Interviewer: The target is a DUF4176 domain-containing protein from Listeria grayi, and the site is a helix with a neighbouring strand and loops. The binder is an antibody Fv, numbered sequentially along each chain.

Target: MLTKDALPIGSIVYLKKSLKKIMITGRLIIDSEKEEQVVFDYSGCEYPKGVVDETILAFNQEDITDVRYRGYSDDDEEELIKRMMEWQEEELGLKQQEEASELEL

Starting Fv: VH: DVQLQESGPSLVKPSQTLSLTCSVTGDSEDTDFVSWIRKFPGNRLEYMGYVFLYIVKFYNPSLKSRISITRDTSKNQYYLDLNSVTTEDTATYYCANRTAKYWGQGTLVTVSA VL: DIVLTQSPATLSVTPGNSVSLSCRASQSVSNRLHWYQQKSHESPRLLIKYANELVSGIPSRFSGSGSGTDFTLSINSVETEDFGMYFCQQSYSFPKTFGGGTKLEIK

Modelled complex:
């Protein structure tokens, strides 16, 4: 789900059904509590509080309703996103294809 | 090109933790993904899991409560820890890169009292 | 988990003859099926990726075909260096899984 336009860490967003500002703290995050390991596009925390406990928000690009601030990006960020997109195509993109196949009927 | 080499003990007692190291050398873009695969007696291969960058870790559900794969980015070394081993964990352990084009030589680990 | 069933378990062949090895998946793996060779006392060697893509450095007598659930590795004119174990592996769904292998041996 990450594209070349993926939000850098430090970006500030709003999510569906919430009025709280969320700061992006990471990309490609695993929810290891489920039997199937699930990958989310982003992790985040409440802005401006930051990381204050052991909990994090995990969400996908589709959950974002508004981008209030796009974080710092340089060549290192662009290279990291490229590697992440390559991983998605090889390891995660098949799950996206399965969902699309069900809709095509 | 990438070179991988496994190292660690060849004998581990039941209930202990098996700890192995994969040392990776080569082009920097090829060193950010390491998987662990093991081969049991009888030629059965099992994909144990992998780490991609420092972020993404996937473990075979059959091992999830016992396995940890970690990376030391300063040394380009990857670690496999398998807790609470039994004789069923006796196998040859391999590390491999993302495409599995490059494999280590393998290390036989025997779990025996 | 996706189960890969390889057949036959053992295949005896005279060098110079051609063979085909089968791998069948318990559900579709699209083209995310890869073939490995493992000779005695060696690490696995990737031969074919994505069902039919020959890996650089692998002899052209190796080829792969199939998609979905049924896959075939073909070796035209088997050479003595080709004897050993052959495994298929899927990367469509996690965990990645291997087939049980086919032993290719001299007749």
């Amino acid at each position: 789900m990450l594209t070349k336009d993926a939000l850098p860490i430090g970006s500030i967003v709003y999510l569906k059904k919430s009025l709280k500002k969320i700061m992006i703290t990471g990309r490609l995050i695993i929810d290891s509590e489920k039997e199937e390991q699930v990958v989310f596009d982003y992790s985040g925390c409440e802005y401006p509080k930051g990381v204050v406990d052991e909990t994090i928000l995990a969400f996908n690009q589709e959950d974002i309703t508004d981008v209030r601030y796009r974080g710092y990006s340089d060549d290192d960020e662009e290279e990291l996103i490229k590697r992440m997109m390559e991983w998605q195509e090889e390891e995660l993109g098949l799950k996206q294809q399965e969902e699309a196949s069900e809709l095509e009927l | 090109d990438v070179q991988l080499q496994e190292s660690g003990p060849s004998l581990v007692k039941p209930s202990q933790t098996l700890s192995l190291t994969c040392s990776v050398t080569g082009d920097s873009e090829d060193t950010d993904f390491v998987s662990w695969i093991r081969k049991f007696p009888g030629n059965r291969l099992e994909y144990m899991g992998y780490v991609f960058l420092y972020i993404v870790k996937f473990y075979n559900p059959s091992l999830k409560s016992r396995i940890s794969i970690t990376r030391d980015t300063s040394k380009n070394q990857y670690y496999l820890d398998l807790n609470s081993v039994t004789t069923e964990d006796t196998a040859t352990y391999y590390c491999a890169n993302r495409t599995a084009k490059y494999w280590g030589q393998g290390t036989l680990v025997t779990v025996s009292a | 988990d996706i189960v890969l069933t390889q057949s036959p378990a053992t295949l005896s062949v005279t060098p110079g003859n051609s063979v085909s090895l089968s791998c069948r998946a318990s559900q579709s793996v699209s083209n995310r099926l890869h073939w490995y060779q493992q000779k005695s006392h060696e690490s696995p060697r990737l031969l074919i990726k994505y069902a039919n893509e020959l890996v650089s450095g692998i002899p052209s007598r190796f080829s792969g075909s199939g998609s979905g659930t049924d896959f075939t590795l073909s070796i035209n004119s088997v050479e003595t260096e080709d004897f050993g174990m052959y495994f298929c592996q899927q990367s469509y769904s996690f965990p990645k899984t291997f087939g049980g292998g086919t032993k290719l041996e001299i007749k």

How do they meet?

Designer: Every structure and effect on binding here is computed, not measured. VH CDR-H2 lays Y50, F52, L53, V56 and F58 across a largely hydrophobic target patch that includes L28, I30, L80, M84 and W87. Around it, VH D32, VH R98 and VL K96 form salt bridges with target R83, E90 and E91, respectively.

Interviewer: Does VH F58Y/VL Y50R damage the interface?

Designer: No, binding likely holds about level, and the parent sequence stays. VL R50, in CDR-L2, gains a salt bridge to target E90 while VH R98 loses its own, perhaps an even trade. VH Y58 gives up the phenylalanine's packing against target Q37, V39 and W87.

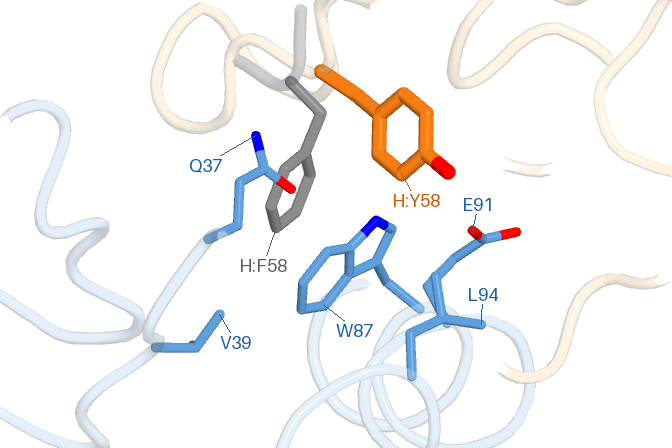
VH F58Y, with the old side chain gray, the new one orange, and target residues including Q37, V39 and W87 blue. Each close-up shows one of several predicted models, with close polar atoms joined by dashes; the discussion ignores those that don't recur across predictions.

Interviewer: What is the expected effect of VH Y50I/L53F/F58W?

Designer: It is expected to diminish binding. The original residues touch target W87, L80 and M84, among others, and isoleucine cannot make the tyrosine's hydrogen bond. The variant has no reliable placement, so contacts cannot identify the cause.

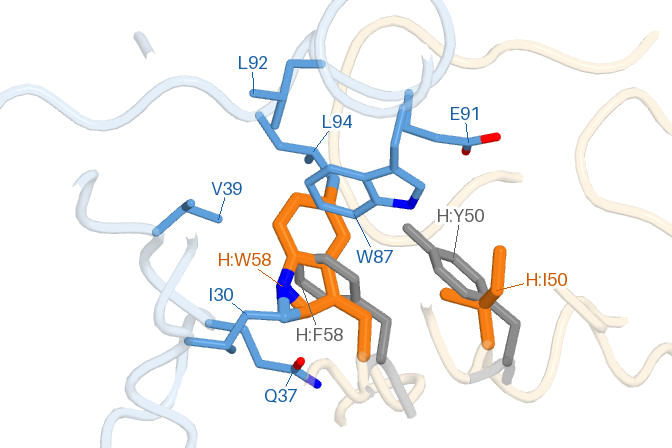
VH F58W and Y50I near target I30, Q37, W87 and E91.

Interviewer: Does VH Y54W disrupt association?

Designer: No, predicted association improves, and this becomes the parent sequence. The CDR-H2 tyrosine has no stable contact, whereas tryptophan rests against target L80. Its larger ring plausibly extends the hydrophobic cover, outweighing contacts lost at VH Y50, F58 and Y59.

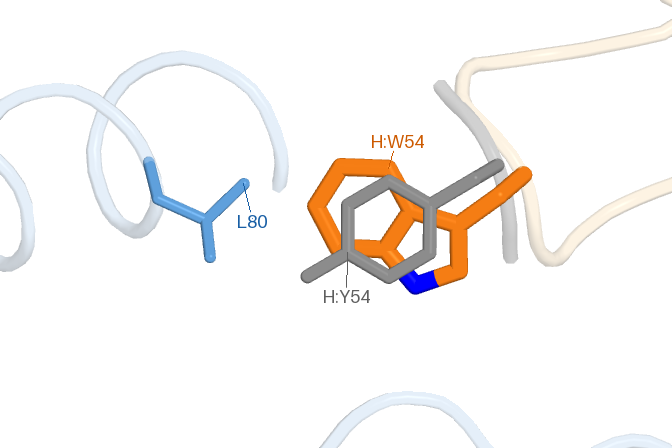
VH Y54W beside target L80.

Interviewer: Does VH F58H/VL R32N harm the interface?

Designer: Yes, binding likely suffers. VH F58 lies against target Q37, and VL R32, in CDR-L1, hydrogen-bonds to the backbone of target E89 and E90. Neither replacement keeps a steady contact, so either loss could matter.

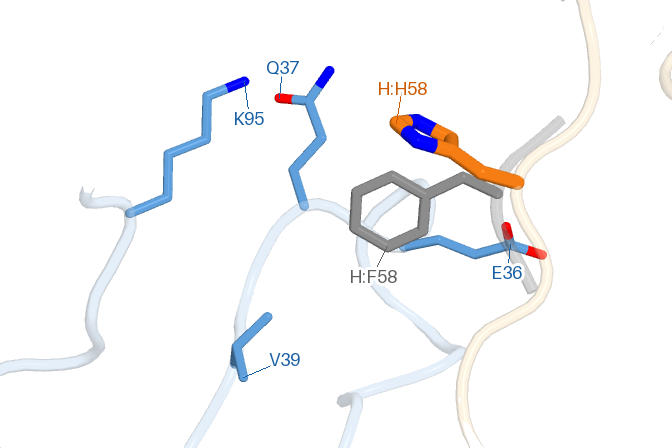
VH F58H near target E36, Q37 and V39.

Interviewer: What should VH D32E/VH Y50W/VL R32L do?

Designer: It is expected to weaken binding greatly, and no dependable pose emerges. It alters three polar links together: VH D32 to target R83, VH Y50 to target W87, and VL R32 to the target backbone. Leucine's side chain cannot hydrogen-bond, but no edit is isolated.

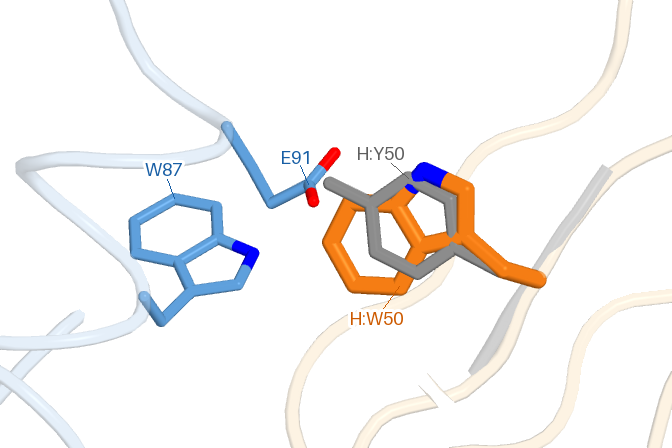
VH Y50W, overlaid on the parent sequence's pose, with target W87 and E91.

Interviewer: Is association disrupted by VH F52Y?

Designer: Yes, severely, in the prediction. The phenylalanine nestles among target R83, M84 and W87. Tyrosine adds only a hydroxyl, yet the complex becomes uncertain, suggesting a snug site with no room for that polar group.

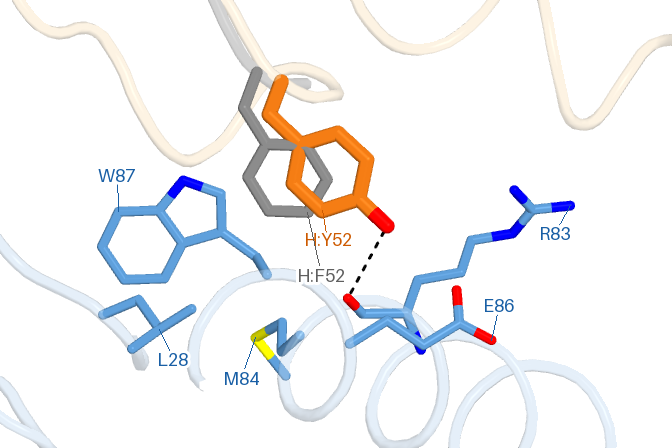
VH F52Y among target L28, R83, M84 and W87.

Interviewer: Does VH F33P/VH F58N/VL Y50R damage the interface?

Designer: Yes, binding likely weakens, and the pose shifts. Proline in CDR-H1 loses the phenylalanine's packing against target W87 and E91, VH N58 only grazes target Q37, and VL R50 drops the hydrogen bond that tyrosine now makes to target E90. Their separate costs are unknown.

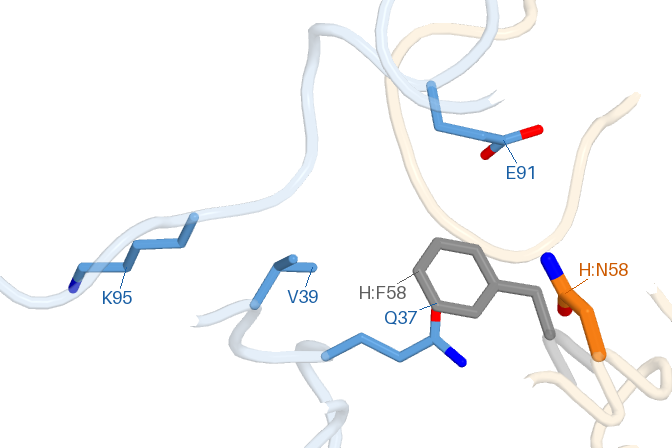
VH F58N near target Q37, V39 and E91.

Interviewer: What is expected of VH F33L/Y50F/F52M?

Designer: Much weaker predicted binding, with no trustworthy pose. All three original residues meet target W87. Removing the VH Y50 hydroxyl or the VH F52 ring might be responsible, but this combination cannot settle it.

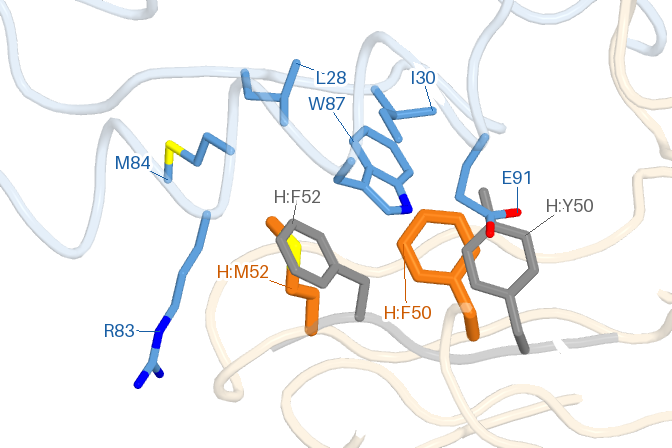
VH F52M and Y50F around target M84, W87 and E91.

Interviewer: Does VH I55Y disrupt association?

Designer: No, modelled association is promoted, and the edit is carried forward. Isoleucine leans on target L28, while tyrosine hydrogen-bonds to the backbone of target R27, possibly anchoring CDR-H2 to the strand. VH Y50 also gains a hydrogen bond to target E91, though VH W54 leaves target L80.

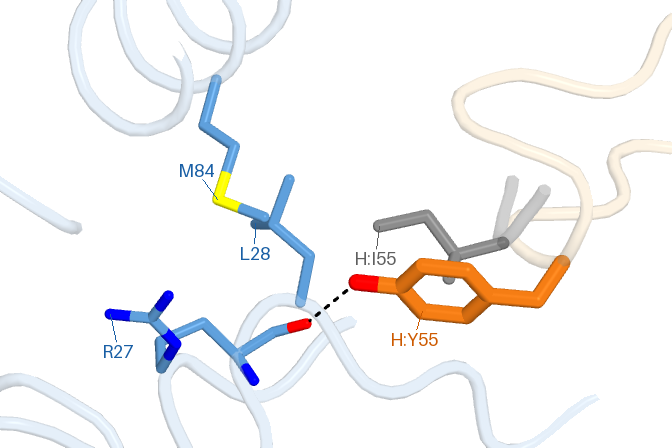
VH I55Y beside target R27, L28 and M84.

Interviewer: Does VL R32G hurt the interface?

Designer: Yes, binding likely suffers. Glycine merely brushes target L94 and loses the arginine's hydrogen bonds to the backbone of target E89 and E90. New packing by VL Y92 apparently cannot compensate. This single edit suggests that a long hydrogen-bond donor suits that end of the helix.

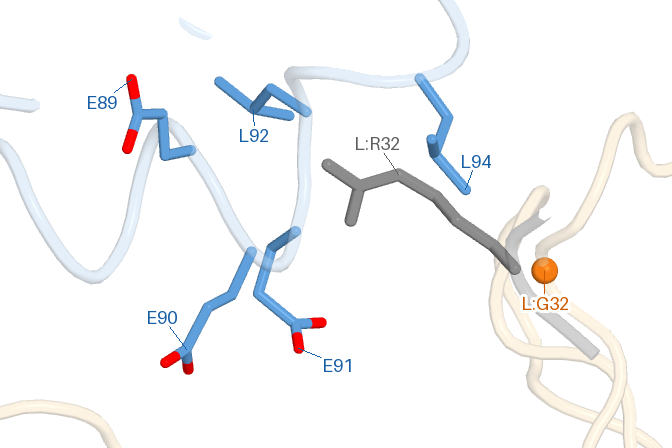
VL R32G near target E89, E90 and L94.

Interviewer: What effect should VH F52P have?

Designer: It is expected to diminish binding sharply, leaving the placement unresolved. Proline removes the ring that touches target L28, R83, M84 and W87, and its constrained backbone may also distort CDR-H2.

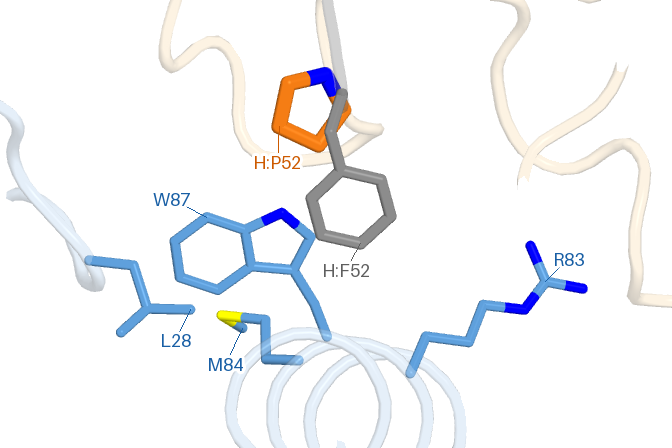
VH F52P among target L28, R83, M84 and W87.

Interviewer: Does VH L53Y interfere with association?

Designer: Yes, predicted association falls steeply. Leucine fits against target L80 and M84, and tyrosine yields no convincing pose. The earlier variant containing VH L53F also fares worse, so an aromatic ring may be too bulky here.

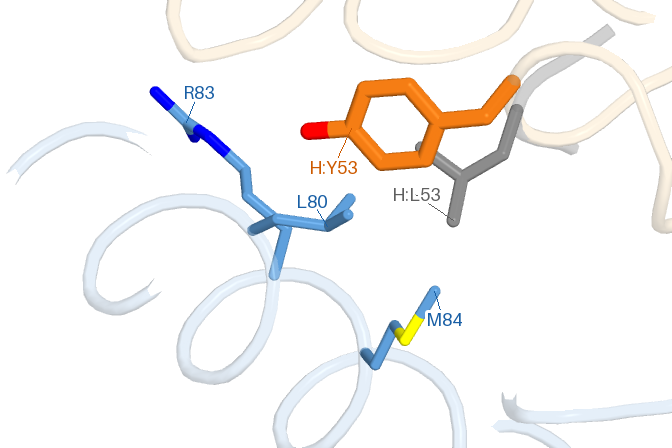
VH L53Y beside target L80, R83 and M84.

Interviewer: Does VH F52L/VH F58L/VL R32F damage the interface?

Designer: Yes, binding likely suffers badly, and the new contacts cannot be read. The variant removes both VH rings from target W87, along with the VL arginine's hydrogen bonds. Single edits already show VH 52 and VL 32 to be sensitive, so this says little about VH L58.

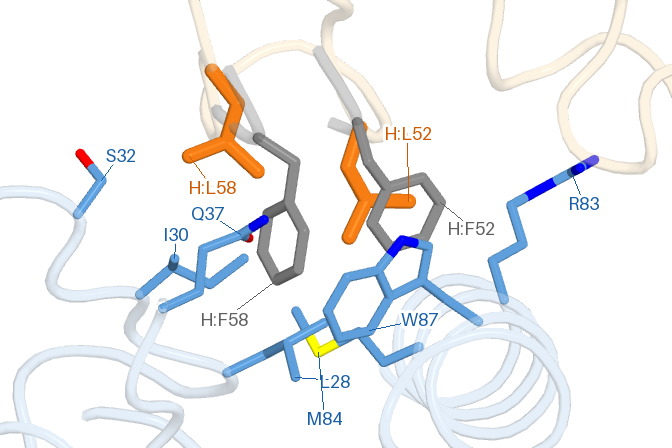
VH F58L and F52L near target L28, I30, M84 and W87.

Interviewer: What is the expected effect of VH F58L/R98K?

Designer: It is expected to enhance binding, and both edits enter the parent sequence. Leucine retains contact with target I30 and W87 but not V39, while lysine in CDR-H3 loses the salt bridge to target E90. VL Y50 gains a hydrogen bond to that glutamate, and VH W54 returns to target L80. Those adjustments may explain the gain, though neither edit alone can take credit.

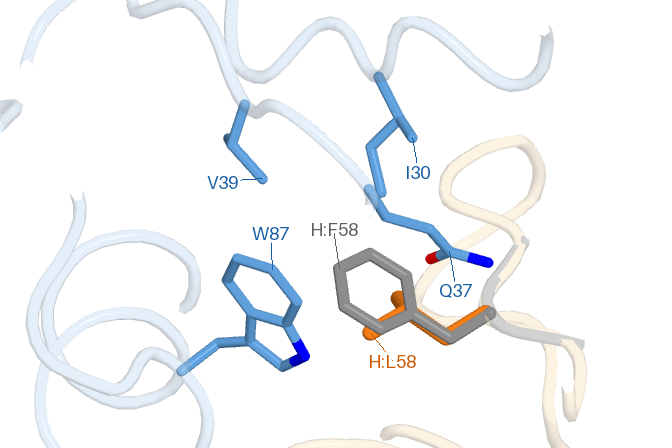
VH F58L beside target I30, Q37, V39 and W87.

Interviewer: Does VH Y59S/VL Y50S disrupt association?

Designer: Yes, it is predicted to. VH S59, in CDR-H2, keeps the backbone hydrogen bond to target Q37, but VL S50 loses both packing and a hydrogen bond with target E90. That loss is the more visible suspect, although the edits are not separated.

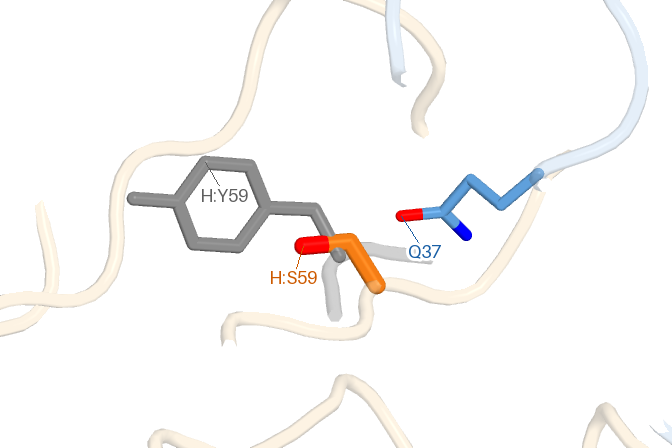
VH Y59S beside target Q37.

Interviewer: Does VH E29K/F33L/T99S harm the interface?

Designer: No, it likely benefits binding, and all three are kept. In CDR-H1, previously unengaged position 29 now puts a positive charge near target K82, and L33 only skims target W87, where phenylalanine packed against both W87 and E91. VH 99, in CDR-H3, has no lasting contact either way. Elsewhere, VH F52 gains target R83, and VH L58 trades target W87 for Q37 and L94. These contacts do not clearly explain the improvement.

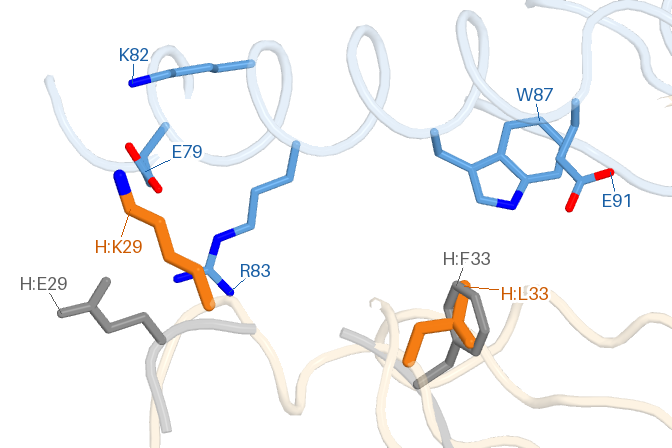
VH F33L and E29K near target E79, K82, W87 and E91.

Interviewer: Which design comes out best overall?

Designer: The one carrying VH E29K/F33L/Y54W/I55Y/F58L/R98K/T99S, with VL unchanged. Its predicted binding is far better than the start's, with moderate confidence in the modelled interface.

Final Fv: VH: DVQLQESGPSLVKPSQTLSLTCSVTGDSKDTDLVSWIRKFPGNRLEYMGYVFLWYVKLYNPSLKSRISITRDTSKNQYYLDLNSVTTEDTATYYCANKSAKYWGQGTLVTVSA VL: DIVLTQSPATLSVTPGNSVSLSCRASQSVSNRLHWYQQKSHESPRLLIKYANELVSGIPSRFSGSGSGTDFTLSINSVETEDFGMYFCQQSYSFPKTFGGGTKLEIK

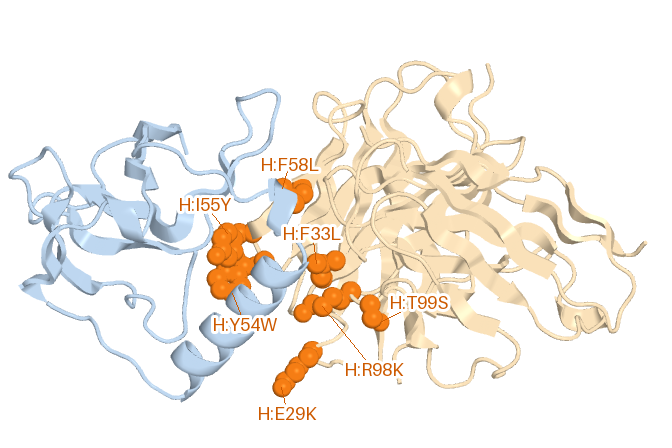
The final complex, with the target pale blue, the binder pale orange, and side chains that differ from the start as orange spheres.

Interviewer: What does this target want from a binder?

Designer: The predictions favor a closely fitted CDR-H2 over target L80, M84 and W87, with phenylalanine at VH 52 and leucine at VH 53. Larger aromatics suit the next two positions, with VH W54 reaching target L80 and VH Y55 bonding to the strand. VH V56 and L58 give target I30 nonpolar cover.

Around that core, they favor keeping VL R32 on the target backbone and, on evidence from combined edits only, VH D32 at target R83, VH Y50 at target W87 and E91, and VL Y50 at target E90. They argue against replacing VH F52, even with tyrosine, putting a ring at VH 53, or stripping the hydrogen bonds from VL 32.